# Substitutions in an antibody Fv against a BrnT family toxin

The target is a BrnT family toxin from Fuerstiella, or possibly one domain of it. The site of interest is a set of strands and their neighboring loops.

Target sequence: MSWDSIIWDFEAGGNVDKVHEHGLTQDDVENALIDPVSHGISRSSGRDIIWGFALDGRLIAVPYDEIDEFTVKPVTAWYDED

Starting Fv: VH: QVQLQESGPGLVKPSETLSLTCTVSGGSISSSRYDWGWIRQPPGKGLEWIGSIDNSGSTNYNPSLKSRVTISVDTSKNQFSLKMNSMTAADTAVYYCARAKRPTSSPDYLSLELPFEYWGQGTLVTVSS VL: QSALTQPPSVSGAPGQRVAISCTGSSANIKVQLSFHWYQQLPRTAPKLLIYGSKRRASGVPDRFSGSQSGTSASLVITGLQPEDEADYFCQSLDRSLRATVFGTGTKVTVL

Co-folded model of the target and the binder:
């Protein structure tokens, strides 16, 4: 089972802008969130992070906040490869 | 092809310290792409993660063992090591070293559920008086 | 105690389908986590079989498949063969401990 809702903030400086700054789309991030291959935790903030694939098959990292059991808010995303 | 090999004593007396070394060949332990783990298996029982270390020396330990475990890395010898204090008969097990590929080279992220893709053969450690 | 529970054993005849469950506690295992699976042949080290809940490791036959529903994962072996007789372990993250955990293990017997 995956998330029922993914929160996107379209205001300037929101998470849409942040993922676009790394050359990723919302669809890339959603693909990773629905089908993650690994999970981690930030040492500095304790924030959850997943690794999954963008639509082009490249590995991406997606830190996120869990709003509730079925709702996730991505913080940003980036390609996390060699 | 990467290979991992455990070495150390097969017999340890109660209350003494276990010291094991994992030698890595065919790859570099100094790479930021990998975590290095110790996992044990009591005879006839399941797997228990002991702890992991990255190339910078940052560690994460199983909380049930943390008070008596130290994992360290020696990049010059391409090795990482396990010390476990105060051994008891309950610590008798096959000890494995293993490598997991980090999805990120950044040390800021603690990767806790990474798949361990390469394992050593394991070494039996018996704790007996 | 392990947060990931597996049946102690399952069995099947050659050619049959067997399934192995890996059940987590909702307190410690979250629906968003991935599961990994290992095969351990007798007297050998574990070998990575499935990662990211459903992805086969290199060289693993497609008769092995994995899936996840909520805090539970399943490993399915179709076309069961004698060489599949082994112990199987799942792995995931226990969020309360911030530690990796292995399931209790399942012995597959080929009849």
């Amino acid at each position: 089972m995956s998330w029922d809702s993914i929160i996107w903030d379209f205001e300037a400086g929101g998470n849409v802008d942040k993922v676009h700054e790394h050359g990723l789309t919302q669809d890339d991030v959603e693909n990773a969130l629905i089908d993650p291959v690994s999970h981690g935790i930030s040492r500095s903030s304790g924030r959850d992070i997943i690794w999954g694939f963008a639509l082009d098959g490249r590995l991406i990292a997606v830190p996120y906040d869990e709003i509730d059991e079925f709702t996730v808010k991505p913080v940003t995303a980036w390609y996390d490869e060699d | 092809q990467v290979q991992l090999q455990e070495s150390g004593p097969g017999l340890v007396k109660p209350s003494e310290t276990l010291s094991l070394t994992c030698t890595v060949s065919g790859g570099s332990i100094s790479s930021s792409r990998y975590d290095w783990g110790w996992i044990r298996q009591p005879p006839g029982k399941g797997l228990e993660w002991i702890g992991s270390i990255d190339n910078s020396g940052s560690t994460n330990y199983n909380p049930s063992l943390k008070s008596r475990v130290t994992i360290s890395v020696d990049t010059s010898k391409n090795q990482f090591s396990l010390k476990m204090n105060s051994m008891t008969a309950a610590d008798t097990a096959v000890y494995y070293c293993a490598r997991a590929k980090r999805p990120t080279s950044s040390p800021d992220y603690l990767s806790l559920e990474l798949p361990f893709e390469y394992w050593g053969q394991g070494t039996l450690v018996t704790v007996s008086s | 105690q392990s947060a990931l529970t597996q049946p102690p054993s399952v069995s099947g005849a050659p050619g049959q389908r067997v399934a192995i469950s890996c059940t987590g506690s909702s307190a410690n295992i979250k629906v968003q986590l991935s599961f990994h699976w290992y095969q351990q042949l007798p007297r050998t080290a574990p070998k990575l079989l499935i990662y990211g809940s459903k992805r086969r490791a290199s060289g693993v036959p497609d008769r092995f498949s994995g899936s996840q529903s909520g805090t539970s994962a399943s490993l399915v072996i179709t076309g069961l063969q004698p060489e599949d007789e082994a112990d199987y372990f799942c792995q995931s993250l226990d969020r309360s401990l911030r530690a990796t955990v292995f399931g209790t293990g399942t012995k597959v017997t080929v009849l």

Numbering runs sequentially along each chain and follows no antibody scheme. Binder residues are marked heavy-chain or light-chain. All structures and binding effects here are computed predictions, not laboratory measurements. Each trial is compared with the parent, the best design up to that point.

## Trial 1: heavy-chain Y109F, light-chain R95S

These substitutions sit in CDR-H3 and CDR-L3. The starting Fv has no reliable pose, so the old residues' contacts are unknown. In terms of predicted binding, the pair is neither a gain nor a loss. Heavy-chain F109 lies against target S42, I49, W51 and W78, while light-chain S95 finds no consistent partner.

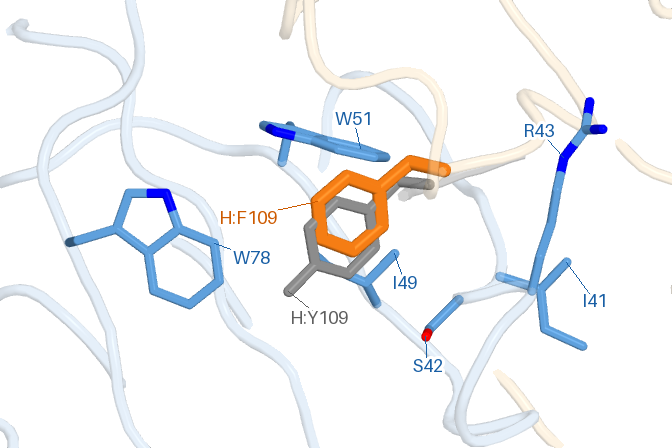
Heavy-chain Y109F, with the old side chain gray, the new one orange, and target residues including S42, I49, W51 and W78 blue. In every panel, a dashed line is a polar contact in that particular model; the text follows the consensus of the predictions, so the two can differ.

## Trial 2: heavy-chain L110T/L112P

Two CDR-H3 leucines with unknown contacts become threonine and proline. L110T/L112P has essentially no effect on modelled binding. The pose remains too uncertain to interpret.

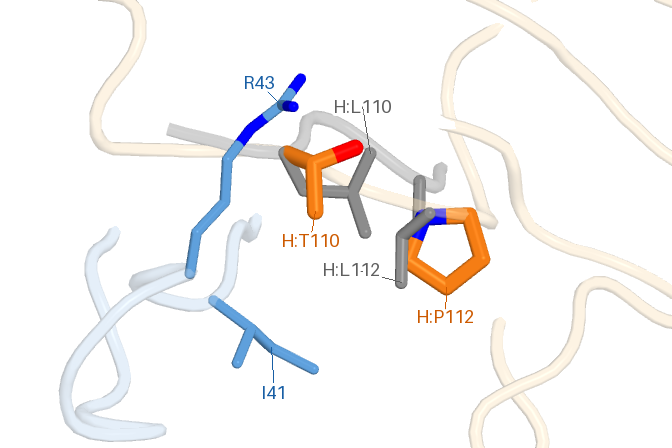
Heavy-chain L110T/L112P with target I41 and R43.

## Trial 3: heavy-chain Y109F/E113H

This removes a hydroxyl and a negative charge from CDR-H3, neither with a known partner. Given Y109F/E113H, the model expects binding that is about unaltered. The phenylalanine settles as in trial 1, and the histidine only grazes target S38 and H39.

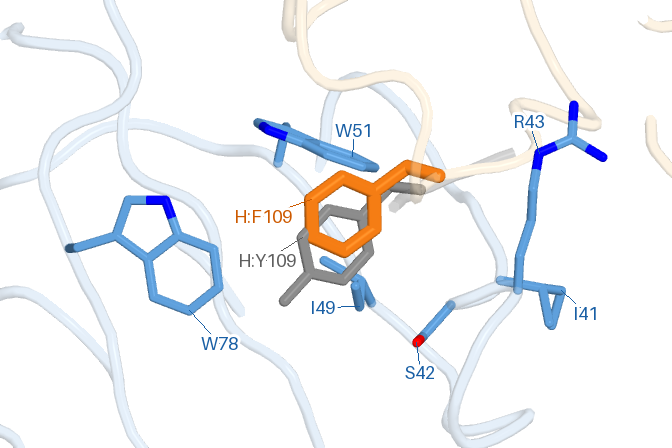
Heavy-chain Y109F with target S42, I49, W51 and W78.

## Trial 4: light-chain K30H

A CDR-L1 lysine, its contacts unresolved, becomes histidine. K30H is likely a wash. The model still cannot place the Fv reliably.

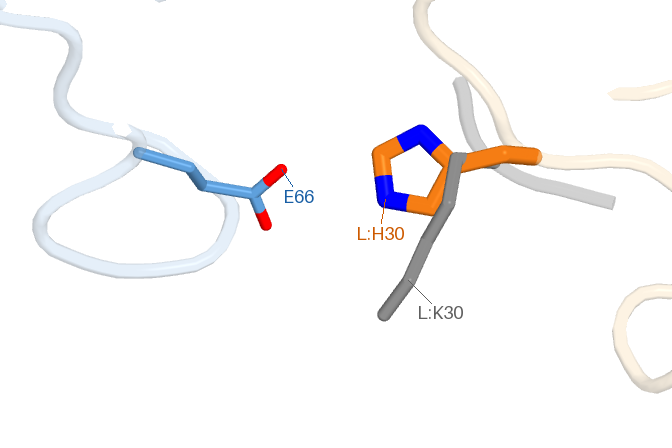
Light-chain K30H with target E66.

## Trial 5: heavy-chain D108H/E113I

Two acidic CDR-H3 residues with undefined contacts are replaced. Introducing D108H/E113I lowers predicted affinity. There is no dependable pose to explain this, and neither substitution can be singled out.

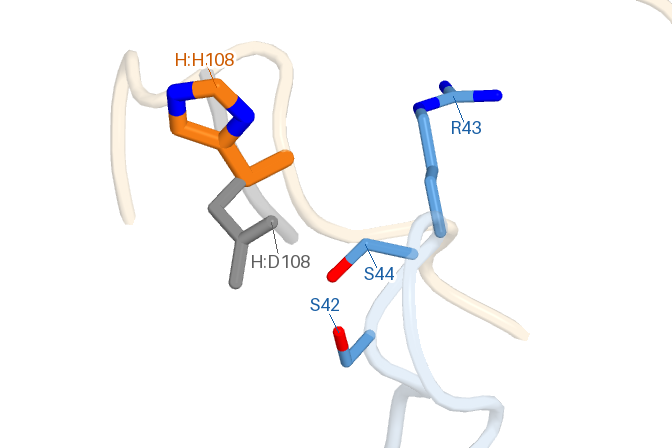
Heavy-chain D108H with target S42, R43 and S44.

## Trial 6: heavy-chain D108R

The same aspartate now changes alone, reversing its charge. For computed binding, D108R is a step backward from the parent. The pose is uncertain, but both variants lacking this aspartate fare worse, suggesting that its charge or its effect on loop shape is useful.

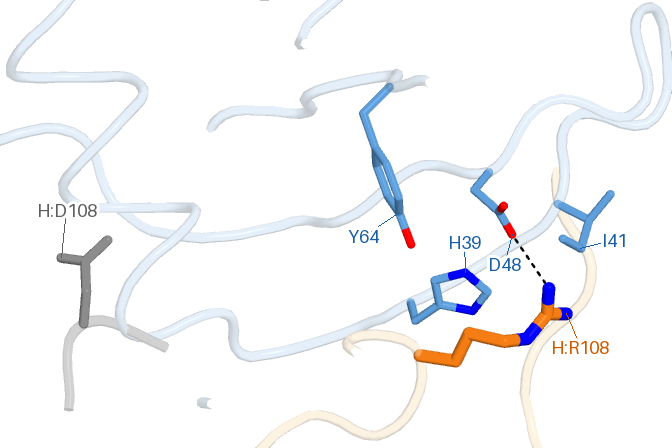
Heavy-chain D108R, with the old binder laid onto the new pose, and target H39, I41, D48 and Y64.

## Trial 7: heavy-chain E113N, light-chain L93F

A CDR-H3 glutamate becomes a neutral amide and a CDR-L3 leucine becomes aromatic. Neither has established contacts in the parent. The pair is predicted to improve binding and is carried forward.

The Fv now has an interpretable pose, with light-chain F93 resting on target H39 and heavy-chain N113 brushing target S38 and H39. Ring packing against the histidine may help, though the two effects are not separated.

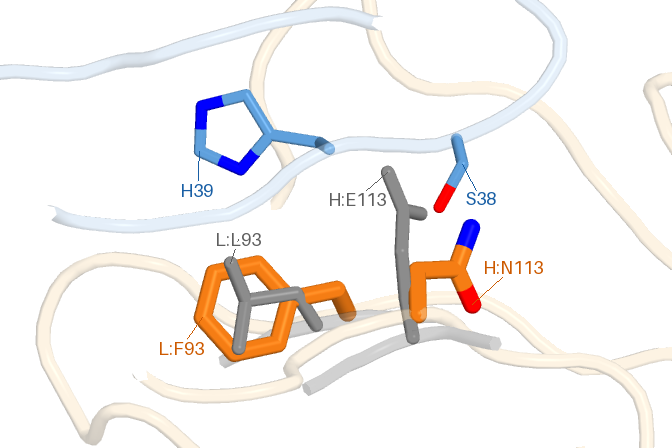
Heavy-chain E113N and light-chain L93F with target S38 and H39.

## Trial 8: heavy-chain S58N, light-chain S34L

In the parent, heavy-chain S58 in CDR-H2 just reaches target R43, and light-chain S34 in CDR-L1 sits against target V37. With both substitutions, the model expects improved binding, so this becomes the parent.

The asparagine packs against R43, and the leucine spans target P36, V37 and S38, plausibly covering this largely nonpolar patch better than serine. Elsewhere, heavy-chain R33 gains a salt bridge to target D82, while heavy-chain L112 and light-chain R98 leave target I41. Either substitution could be responsible for the gain.

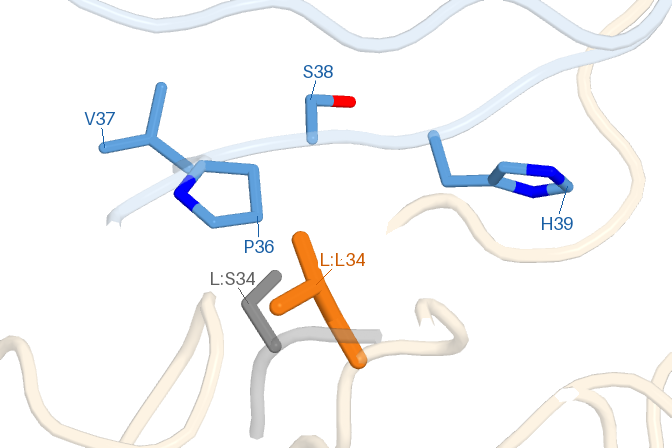
Light-chain S34L with target P36, V37, S38 and H39.

## Trial 9: light-chain L34V

The leucine covering target P36, V37 and S38 is shortened to valine. L34V likely makes little difference, and the parent keeps leucine.

Valine retains P36 and V37 and touches target H39 in place of S38. Other contacts trade off: for example, heavy-chain L112 gains a backbone hydrogen bond to H39, while light-chain K30 loses a salt bridge to target E66. The patch seems to accept either aliphatic side chain.

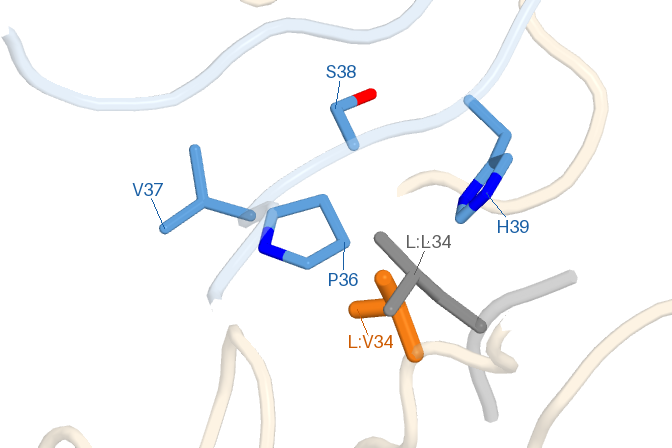
Light-chain L34V with target P36, V37, S38 and H39.

## Trial 10: heavy-chain S105N/L110E

Within CDR-H3, S105 has no stable target contact, while L110 pairs backbone to backbone with target I41 and leans on target R43. Introducing S105N/L110E raises predicted affinity, and both are kept.

Glutamate preserves those contacts and adds a salt bridge to R43, whereas the asparagine remains unengaged. Heavy-chain D54 also gains a bridge to R43, although the like-charged heavy-chain R102 now lies close to it. Charge pairing is the likeliest explanation, but L110E is not tested alone.

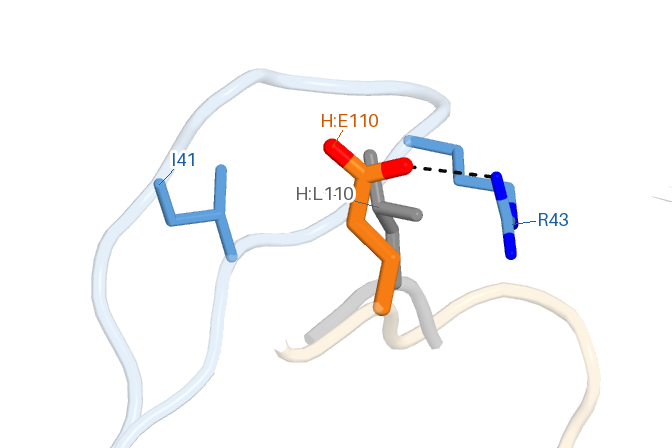
Heavy-chain L110E with target I41 and R43.

## Trial 11: heavy-chain N113E, light-chain L34S

Both positions return to their starting residues. In this parent, the asparagine has no persistent contact and the leucine covers target V37 and S38. In terms of predicted binding, this is a large step backward.

Serine only skims target P36, V37 and S38. Glutamate contacts target H39 and hydrogen-bonds to its backbone, while heavy-chain S111 loses its own bond there. Lost nonpolar packing and the cost of partly burying a charge could each contribute.

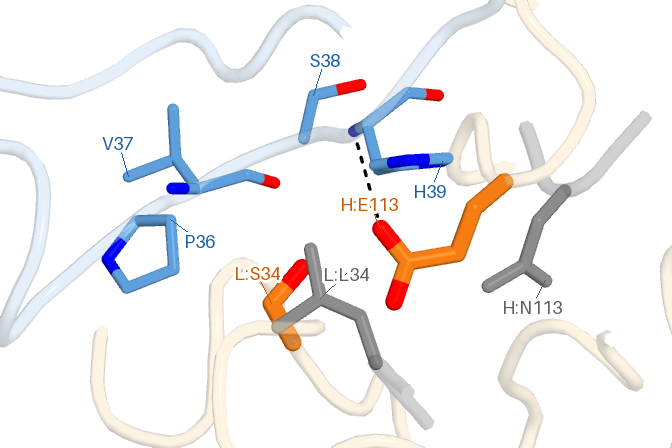
Light-chain L34S and heavy-chain N113E with target P36, V37, S38 and H39.

## Trial 12: heavy-chain Y109F/S111N

In CDR-H3, Y109 lies on target S42, I49, W51 and W78, and S111 hydrogen-bonds to the backbone of target H39. Y109F/S111N leaves modelled binding about the same, so the parent stands.

Phenylalanine keeps the tyrosine's contacts, suggesting that the hydroxyl is dispensable. Asparagine gives up the hydrogen bond and lightly touches target H39, G40 and W51.

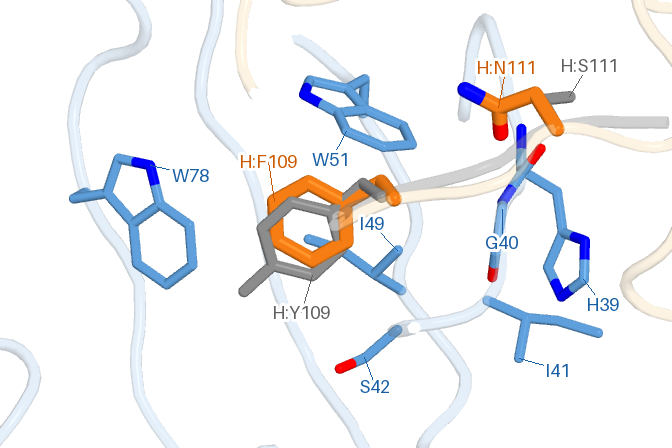
Heavy-chain Y109F/S111N with target H39, G40, S42, I49, W51 and W78.

## Trial 13: heavy-chain Y109R, light-chain Y51F

The heavy-chain tyrosine covers target S42, I49, W51 and W78, while the light-chain one, a framework residue, meets target V37. Given this pair, the model expects diminished binding.

Arginine loses S42 and brings a charge against the nonpolar I49, W51 and W78, probably a poor match. Light-chain F51 hardly reaches V37, so it may share the blame.

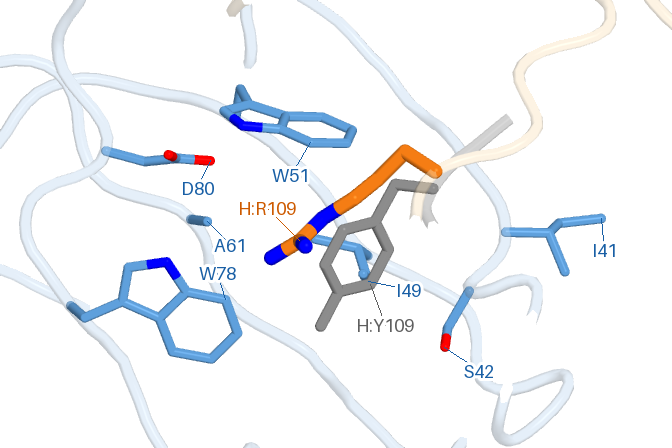
Heavy-chain Y109R with target S42, I49, W51, W78 and D80.

## Trial 14: heavy-chain Y109F, light-chain R95S

The pair from trial 1 is applied to the current parent, where the tyrosine covers the patch around target W51 and the arginine forms a salt bridge with target D48. Here the pair is likely a setback.

Serine makes no lasting contact, and phenylalanine retains only W51. Since Y109F is tolerated in trial 12, the lost bridge is the stronger suspect. The starting Fv may have had no settled bridge to lose.

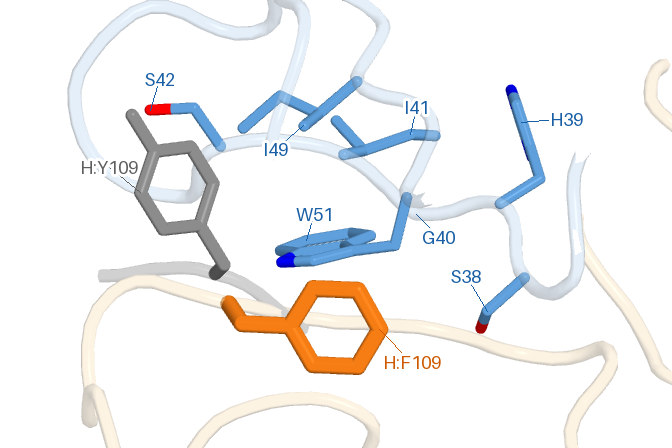
Heavy-chain Y109F with target H39, S42, I49 and W51.

## Trial 15: heavy-chain S111F

The serine bonded to the backbone of target H39 becomes phenylalanine. Introducing S111F raises computed affinity, and it is kept.

The ring packs against target H39, G40 and W51, which asparagine only brushes in trial 12. Light-chain L34 also regains target P36. The added packing apparently outweighs losing the hydrogen bond and some other contacts, including that between heavy-chain Y109 and target W78.

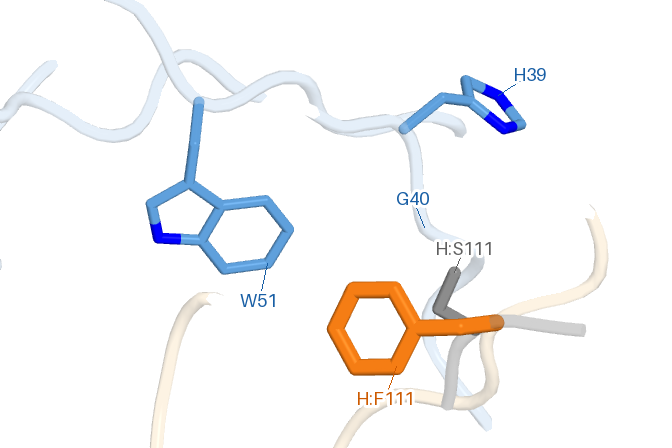
Heavy-chain S111F with target H39, G40 and W51.

## What this target wants from a binder

The best design comes from trial 15 and carries heavy-chain S58N/S105N/L110E/S111F/E113N and light-chain S34L/L93F. It is predicted to bind far better than the start, with a confidently modelled interface.

Final Fv: VH: QVQLQESGPGLVKPSETLSLTCTVSGGSISSSRYDWGWIRQPPGKGLEWIGSIDNSGNTNYNPSLKSRVTISVDTSKNQFSLKMNSMTAADTAVYYCARAKRPTNSPDYEFLNLPFEYWGQGTLVTVSS VL: QSALTQPPSVSGAPGQRVAISCTGSSANIKVQLLFHWYQQLPRTAPKLLIYGSKRRASGVPDRFSGSQSGTSASLVITGLQPEDEADYFCQSFDRSLRATVFGTGTKVTVL

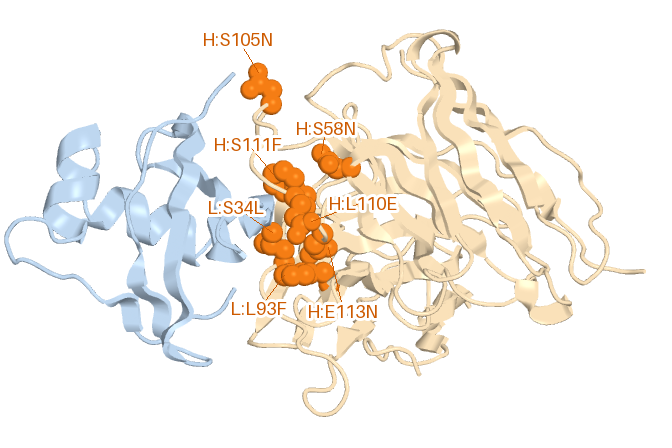
The final complex, with the target pale blue, the binder pale orange and side chains that differ from the start as orange spheres.

The predictions favor a CDR-H3 whose backbone, at heavy-chain 108 and 110, hydrogen-bonds to target R43 and I41. Aromatic rings at heavy-chain 109 and 111 cover the surface around target W51, with S111F the only gain traced to a single substitution. Leucine or valine at light-chain 34 suits target P36 and V37.

Complementary charges surround this packing. Heavy-chain D54 and E110 pair with target R43, heavy-chain R33 with target D82, light-chain K54 and R55 with target D35, and light-chain R95 with target D48.

The predictions disfavor arginine at heavy-chain 108. On the less certain evidence of paired substitutions, they also argue against arginine at heavy-chain 109, removing light-chain R95, and combining serine at light-chain 34 with glutamate at heavy-chain 113.